# NlpC/P60 domain-containing protein: a nanobody interface, one mutation at a time

The target is an NlpC/P60 domain-containing protein from Comamonadaceae; the sequence shown may be only one domain of it.

Target sequence: MKPIDFPTPNPRGWAGLASALGLALLLQGCGTTKPPTSQARPVAQRSEQAVERGRDVALYAMSLLDQGYRWGGRGPATGFDCSGLVVHVFREAAGLDLNGNAAALSRQSRPVQAGALQAGDLLFFNTLGQPNSHVGVYVGQGKFVHAANERSGVRMDRLSDRYYAARFEGAKTMLD

Starting nanobody, numbered sequentially from its first residue: EVQLVESGGGLVQAGGSLRLSCVASGISISNNSLAWYRQPPGNERDWVATINEVGPTYADSVKGRFTVSRDNAKNTLYLQMNSLEPEDTATYYCWDWYNDIWGQGTLVTVSS

Modelled complex:
Amino acid sequence: MKPIDFPTPNPRGWAGLASALGLALLLQGCGTTKPPTSQARPVAQRSEQAVERGRDVALYAMSLLDQGYRWGGRGPATGFDCSGLVVHVFREAAGLDLNGNAAALSRQSRPVQAGALQAGDLLFFNTLGQPNSHVGVYVGQGKFVHAANERSGVRMDRLSDRYYAARFEGAKTMLD
Amino acid sequence: EVQLVESGGGLVQAGGSLRLSCVASGISISNNSLAWYRQPPGNERDWVATINEVGPTYADSVKGRFTVSRDNAKNTLYLQMNSLEPEDTATYYCWDWYNDIWGQGTLVTVSS
């Protein structure tokens, strides 16, 4: 079993707020800011531009293989953690300025319909038994690139690997 | 609005069985990533099981004893719990990963 990156998910309670929603579901529906107008519909089809941008994201993520991992790391010079890799890749390859940990990235992205997964989508995992505690970039052919841990750094793994398949939550996209 | 409502919790003797239900309203559970989590008294919430496009997956502590399933016609997620142990005592929550919505929870107490 390959070790998994354990970013500091929810130390400040941001992701913990998501986890605590089971407590506050009804309260948050009462008088809070407008939610996104309706449930975001899962993305089934992508524009040609979104497909091309996804390919660019995937290619750039693959160019970072074997870079070092660092807790809180956001770049090649310092190393990456899992969300830092995603933030860096999307800034450099897609011109998108993302922010936050894996849980925050999940809230900023839109779900992908089953069977519609494509290069450049984000894959979310519960590697610490916590929701949305790990994220990687799908690169096609059942493979994804992620900053796994200090030992292995940025690496490519298969979604079908028993460890990741068991912890897979779903796919989301920042494109389109 | 969108809600998830768990039911089926209660007191059960060790070795017994219980089936939890999570009824969704305001959304369809089809083609969704849905999960069960549990929070033992005084402890953090732990993942139990997920059902998504890849199929059902389980935490090691419940594998072979628990089964997650869904009935799209009833818009309901189920957790069948067999061979219950006192360590399974917790409040059980269903979670819609797609919408980031939790149910209110249902308490399961397993007595020796």
């Amino acid at each position: 079993m390959k070790p998994i990156d354990f970013p500091t998910p929810n130390p400040r309670g941001w992701a913990g707020l998501a986890s605590a929603l089971g407590l506050a579901l009804l309260l948050q529906g009462c008088g809070t800011t407008k939610p996104p107008t309706s449930q975001a519909r899962p993305v089934a089809q992508r524009s040609e531009q979104a497909v091309e941008r996804g390919r660019d994201v995937a290619l750039y993520a693959m160019s970072l293989l074997d870079q070092g991992y660092r807790w809180g790391g956001r770049g090649p010079a310092t190393g990456f953690d899992c969300s830092g890799l995603v933030v860096h890749v999307f800034r450099e390859a897609a011109g998108l300025d993302l922010n936050g940990n894996a849980a925050a990235l999940s809230r900023q992205s839109r779900p992908v319909q089953a069977g519609a997964l494509q290069a450049g989508d984000l894959l979310f995992f519960n590697t610490l038994g916590q929701p949305n505690s790990h994220v990687g970039v799908y690169v096609g052919q059942g493979k994804f690139v992620h900053a796994a841990n200090e030992r292995s750094g940025v690496r490519m793994d298969r979604l079908s690997d028993r460890y990741y398949a068991a912890r897979f939550e779903g796919a989301k996209t920042m494109l389109d | 609005e969108v809600q998830l409502v768990e039911s089926g919790g209660g007191l059960v003797q060790a070795g017994g069985s219980l089936r939890l239900s999570c009824v969704a309203s305001g959304i369809s559970i089809s083609n969704n990533s849905l999960a069960w989590y549990r929070q033992p008294p005084g402890n953090e919430r732990d993942w139990v099981a997920t059902i998504n496009e890849v199929g059902p997956t389980y935490a090691d502590s419940v594998k072979g004893r628990f089964t997650v399933s869904r009935d799209n016609a009833k818009n309901t997620l189920y957790l069948q719990m067999n061979s219950l142990e006192p360590e399974d005592t917790a409040t059980y929550y269903c979670w819609d990963w797609y919408n980031d919505i939790w149910g209110q929870g249902t308490l399961v107490t397993v007595s020796s």

Every structure and every outcome below is a model's computed view of the interface; nothing here was measured in a laboratory.

## Step 1: T57N

T57N, a mutation in CDR2 of the nanobody, scored far above the starting design and became the running best. In the start, the side chain of Thr57 hydrogen-bonded to the backbone of the target's Ala166 and also rested against that residue. Asn57 kept the packing on Ala166 but not the hydrogen bond, and the whole binder settled into a somewhat different pose. Counted by contacts at this position alone, the mutation looks like a loss, so the contacts do not explain the gain. The change of pose may have mattered more, but that is only a possibility.

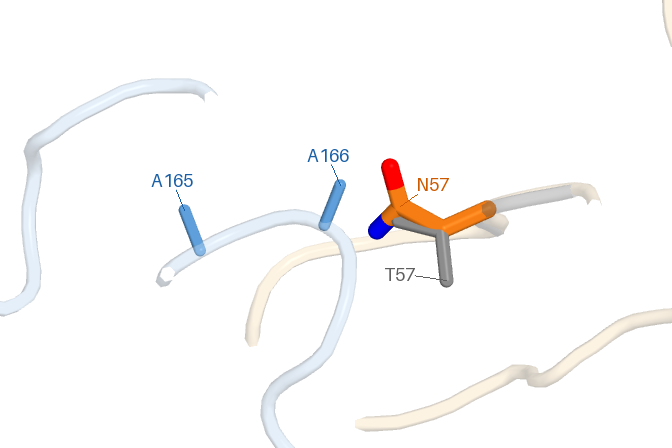
Close-up of T57N, with the old side chain in gray, the new one in orange and the target's Ala165 and Ala166 in blue; the old binder is laid onto the new pose. These views use one predicted model apiece and draw its polar contacts as dashes; the text goes by what most predictions agree on, which may be fewer bonds.

## Step 2: V54L

V54L, also in CDR2, scored far above the running best and replaced it. Val54 had packed on a single target residue, Phe168. Leu54 still met Phe168 and now reached the target's Leu159 and Ala165 as well, while the pose shifted again. All three partners are nonpolar, so a likely reason for the gain is that the larger aliphatic side chain buries more greasy surface among them.

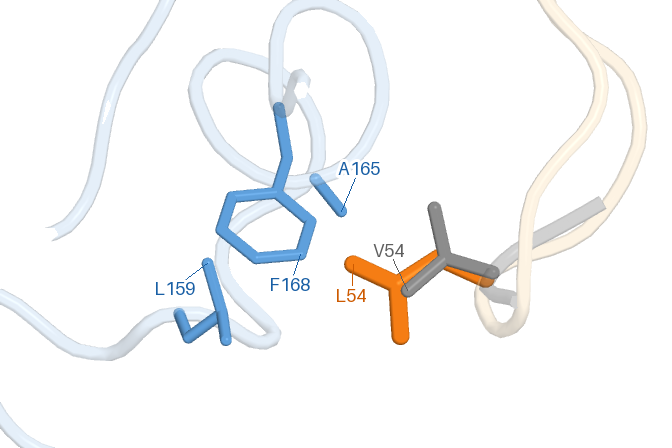
Close-up of V54L, with the target's Leu159, Ala165 and Phe168.

## Step 3: N57W

N57W returned to the CDR2 position changed in step 1, and it scored far below the running best, which stayed in place. Locally, Trp57 seemed to do more than Asn57: it packed on Ala165 as well as Ala166 of the target and formed a side-chain hydrogen bond to the backbone of Ala165. The losses came elsewhere. The binder's framework residue Tyr37 no longer packed on the target's Gln130, and Trp47, another framework residue, lost both its packing on Gly129 and a backbone-to-backbone hydrogen bond with it. The bulk of tryptophan probably cost more across the interface than it earned at position 57.

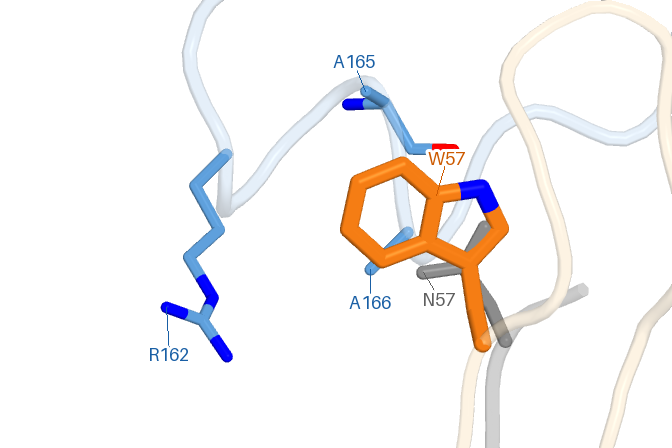
Close-up of N57W, with the target's Arg162, Ala165 and Ala166.

## Step 4: L54F

L54F scored below the running best, a plain drop rather than a collapse, and Leu54 was kept. Phe54 held every contact of Leu54, with Leu159, Ala165 and Phe168 of the target, and added Ser160. In the shifted pose, two other binder side chains gained hydrogen bonds: Tyr37 to the target's Asn126, and Asn52 to the backbone of Ala165. On paper this is a richer interface, so the listed contacts do not account for the lower score. What can be said is that the extra size and aromatic ring brought no predicted benefit over leucine here.

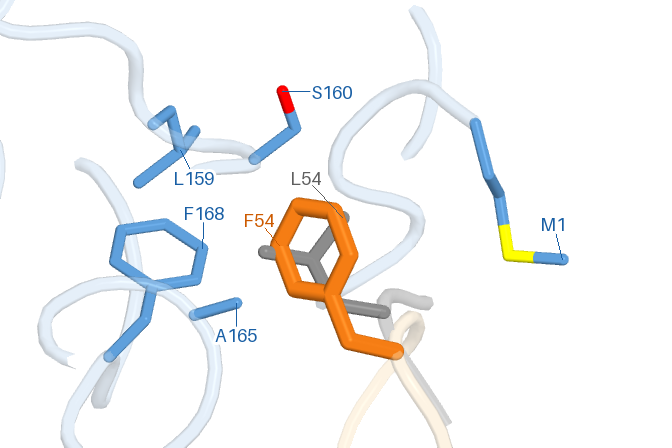
Close-up of L54F, with the target's Met1, Leu159, Ser160, Ala165 and Phe168.

## Step 5: N57F

N57F put a different aromatic residue at position 57 and landed far below the running best, so Asn57 remained. Phe57 packed on both Ala165 and Ala166 of the target, where Asn57 had touched only Ala166. Two further contacts appeared: Ile27 of CDR1 against the target's Gln39, and a hydrogen bond from the side chain of Asn99 in CDR3 to the backbone of Ala40. Against these, Tyr37 again lost its packing on Gln130, as it had with tryptophan. A large aromatic side chain at this position seems to be poorly accommodated, even when it finds neighbors of its own.

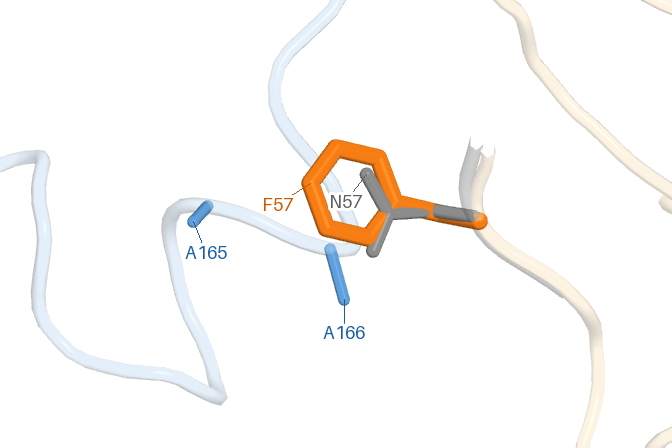
Close-up of N57F, with the target's Ala165 and Ala166; the old binder is laid onto the new pose.

## Step 6: W97D

W97D, in CDR3, scored far below the running best and was not carried forward. Trp97 had covered a broad stretch of the target, packing on Phe124, Glu169, Gly170, Ala171 and Lys172 and hydrogen-bonding to Asn132. With Asp97 the model could not settle on a trustworthy way for the two proteins to meet, so no replacement contacts can be described. Aspartate is small and charged; most likely it cannot stand in for the wide aromatic surface that was removed.

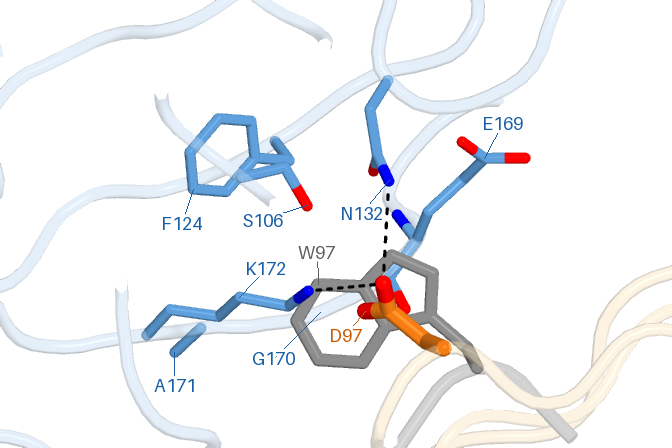
Close-up of W97D, with the target's Ser106, Phe124, Asn132, Glu169, Gly170, Ala171 and Lys172.

## Step 7: N52E

N52E, in CDR2, fell far below the running best, and Asn52 was retained. The side chain of Asn52 had hydrogen-bonded to the backbone of the target's Phe168. With Glu52 the predicted arrangement became too uncertain to read contacts from. Glutamate is both longer than asparagine and negatively charged, and either difference could be to blame.

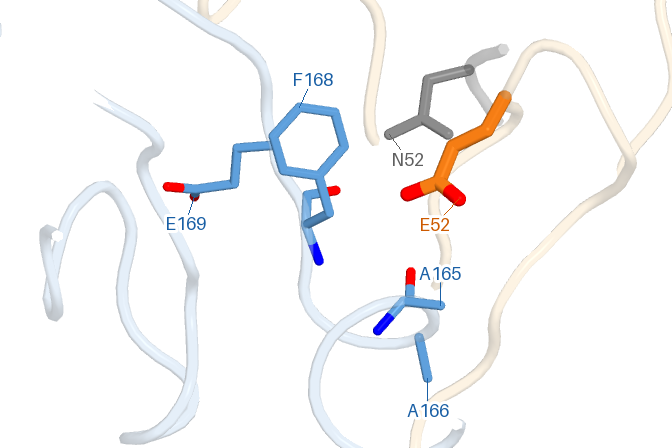
Close-up of N52E, with the target's Ala165, Ala166, Phe168 and Glu169; the variant is laid onto the earlier design's pose.

## Step 8: N52G

N52G scored far below the running best, which was again unchanged. Glycine has no side chain to offer, so the hydrogen bond from Asn52 to the backbone of Phe168 was gone, and Gly52 made no lasting contact with the target. The simplest reading is that this position needs a side chain able to form that bond.

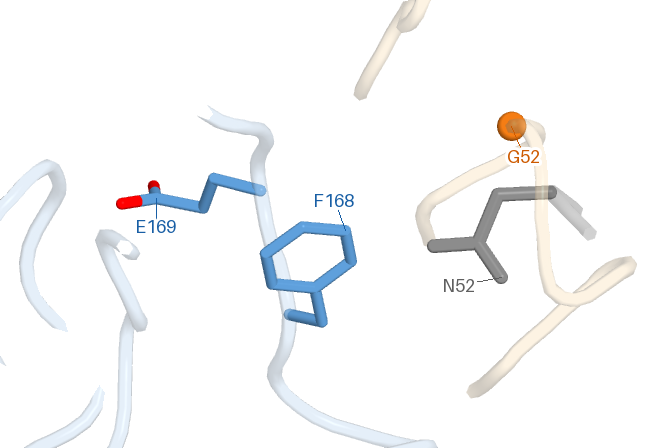
Close-up of N52G, with the target's Phe168 and Glu169.

## Step 9: N52D

N52D also ended far below the running best, leaving Asn52 in the design. Aspartate is nearly the same size as asparagine but carries a negative charge in place of a neutral amide. The model nevertheless lost its confidence in how the partners dock, and the bond to the backbone of Phe168 could no longer be counted on. Because size hardly changed, the charge is the likelier culprit.

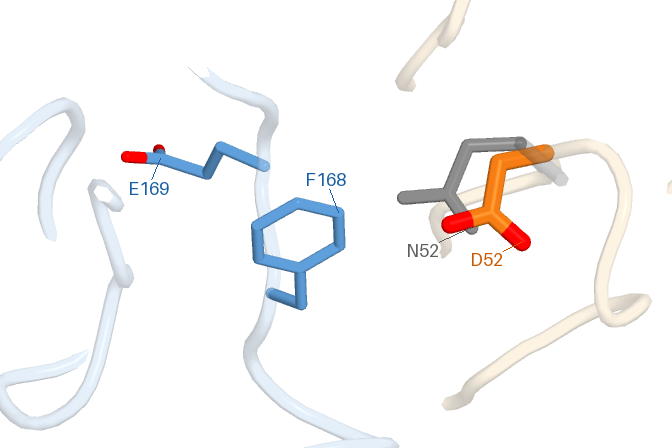
Close-up of N52D, with the target's Phe168 and Glu169; the variant is laid onto the earlier design's pose.

## Step 10: N52K

N52K scored far below the running best, and Asn52 stayed. Lysine reverses the sign of the charge tried in steps 7 and 9 and adds a long, flexible chain. It fared no better: the prediction gave no dependable placement, and so no contact to set against the lost hydrogen bond with the backbone of Phe168. Lysine's length and charge both differ from asparagine's, and this mutation cannot separate them.

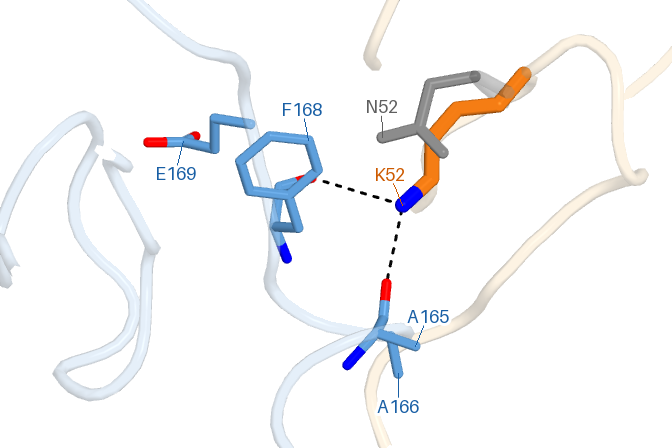
Close-up of N52K, with the target's Ala165, Ala166, Phe168 and Glu169.

## Step 11: T50L

T50L, at the start of CDR2, scored far below the running best and was dropped. Thr50 had made only slight contact with the target's Asn126 and Phe168. Leu50 packed on Arg167 instead, while neighboring Leu54 lost its hold on Leu159. The exchange looks unfavorable: a greasy side chain now sat against a charged residue, and a contact between two nonpolar residues was lost.

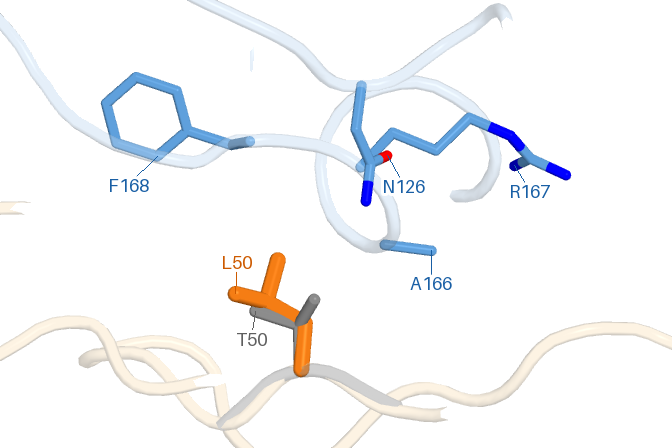
Close-up of T50L, with the target's Asn126, Ala166, Arg167 and Phe168; the old binder is laid onto the new pose.

## Step 12: N31D

N31D, in CDR1, scored level with the running best and was not adopted. Asn31 had only grazed the target's Ala114, and Asp31 did the same, although the pose moved somewhat. With so little contact before or after, the added negative charge probably had little to act on.

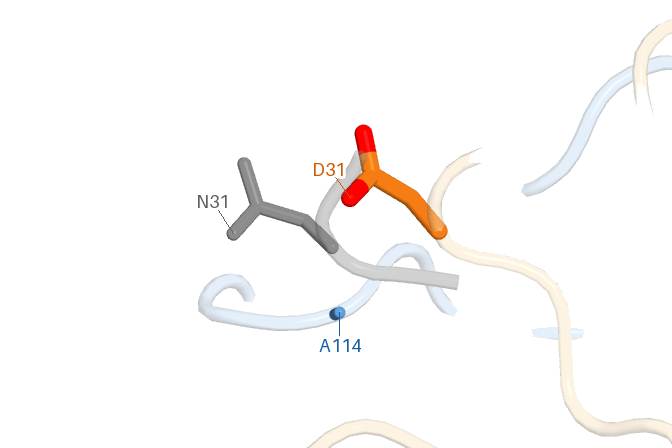
Close-up of N31D, with the target's Ala114.

## Step 13: D100G

D100G, near the end of CDR3, scored above the running best, a plain gain, and took its place. Neither Asp100 nor Gly100 made steady contact with the target, so the contacts offer no explanation. The mutation removes a negative charge and a side chain, but nothing here shows which of these mattered, if either did.

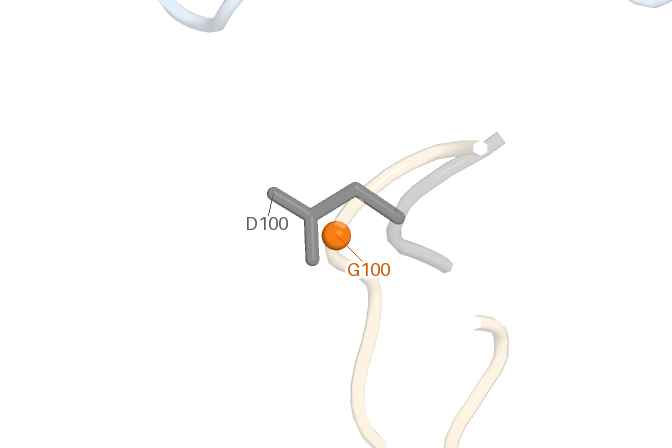
Close-up of D100G, where no target residue is close enough to be drawn.

## Step 14: Y98M

Y98M, in CDR3, made no real difference to the score, so Tyr98 was kept. Tyr98 had packed on Pro42 and Pro111 of the target, and Met98 packed on the same two prolines in a slightly shifted pose. Both side chains are large and can lay nonpolar surface against proline, which may be why one could replace the other.

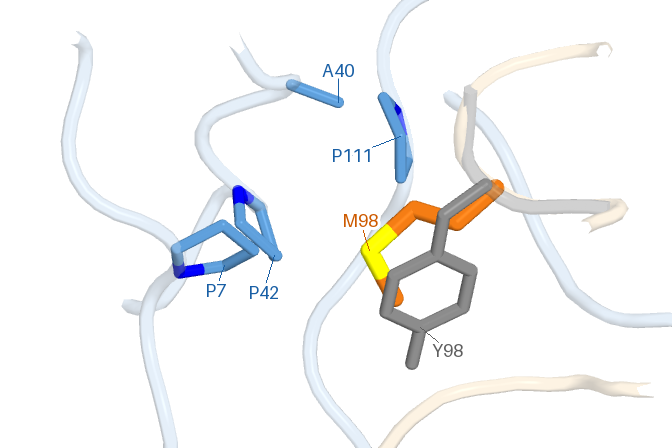
Close-up of Y98M, with the target's Pro7, Ala40, Pro42 and Pro111; the old binder is laid onto the new pose.

## Step 15: S33T

S33T, in CDR1, scored far below the running best, and Ser33 stayed. Thr33 preserved the side-chain hydrogen bond that Ser33 made to the backbone of the target's Glu169, and it packed on Glu169 too, as did Trp95 of CDR3. In CDR2, however, Glu53 lost Ala114, and Leu54 lost both Leu159 and Phe168. Threonine is only slightly larger than serine, but that added bulk may have been enough to disturb the neighboring loop.

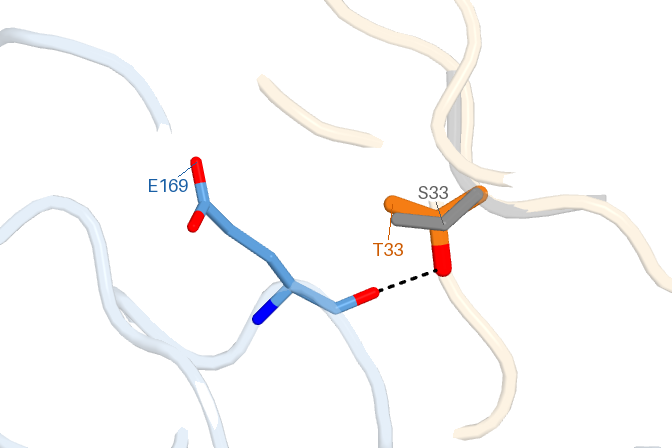
Close-up of S33T, with the target's Glu169; the old binder is laid onto the new pose.

## Step 16: I27L

I27L, in CDR1, scored about the same as the running best and was not carried forward. Ile27 had made slight contact with the target's Ala40, whereas Leu27 packed on Gln39. The two side chains are equally greasy and similar in size, so a neutral result is unsurprising.

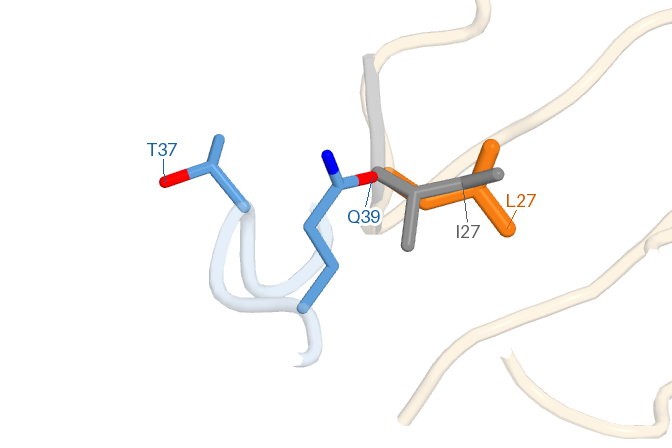
Close-up of I27L, with the target's Thr37 and Gln39; the old binder is laid onto the new pose.

## The final design

The overall best was the design reached at step 13, which carries T57N, V54L and D100G. It scored far above the start, and its interface was predicted with confidence.

Final sequence: EVQLVESGGGLVQAGGSLRLSCVASGISISNNSLAWYRQPPGNERDWVATINELGPNYADSVKGRFTVSRDNAKNTLYLQMNSLEPEDTATYYCWDWYNGIWGQGTLVTVSS

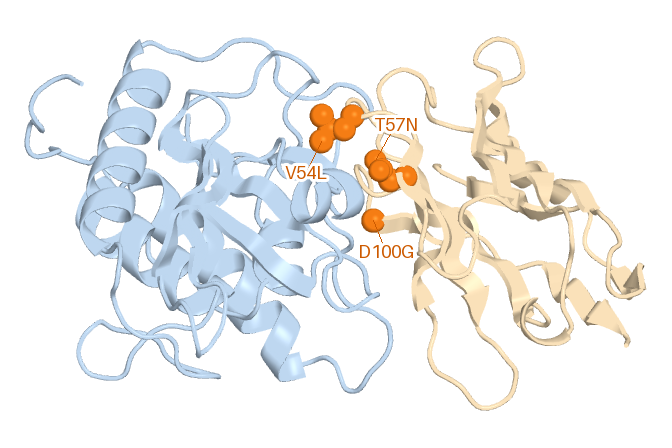
The whole final complex, with the target in pale blue, the binder in pale orange and the side chains that differ from the start as orange spheres.

## What this target wants from a binder

The predictions favor a CDR2 that is shaped closely to its surroundings. Position 54 wants a mid-sized aliphatic side chain: leucine, set among the target's Leu159, Ala165 and Phe168, outscored both valine and phenylalanine. Position 52 wants asparagine, whose side chain hydrogen-bonds to the backbone of Phe168 and, in the final design, Glu169; glycine, lysine and both acids scored far lower. Position 57, against Ala166, favors a modest polar residue, with asparagine above threonine and large aromatics best avoided. At position 50, threonine was much preferred to leucine.

In CDR1, Ser33 supplies a hydrogen bond to the backbone of Glu169, and even threonine was too costly a substitute. In CDR3, Trp97 spans Phe124 and the strand from Glu169 to Lys172. A broad aromatic suits that surface, though aspartate was the only alternative tried. Position 98 needs nonpolar reach toward Pro42 and Pro111, which tyrosine and methionine provided equally well. Glycine is favored over aspartate at position 100, for reasons the contacts leave open.

Positions 27 and 31 tolerated the mild changes tried. Tyr37, Arg45, Trp47, Glu53, Trp95 and Trp102 also touch the target in the final model, but they were never mutated, so their importance is untested. The broader caution is that added contacts did not guarantee a better score: several mutations gained neighbors at their own position and still scored lower, often while contacts elsewhere were lost.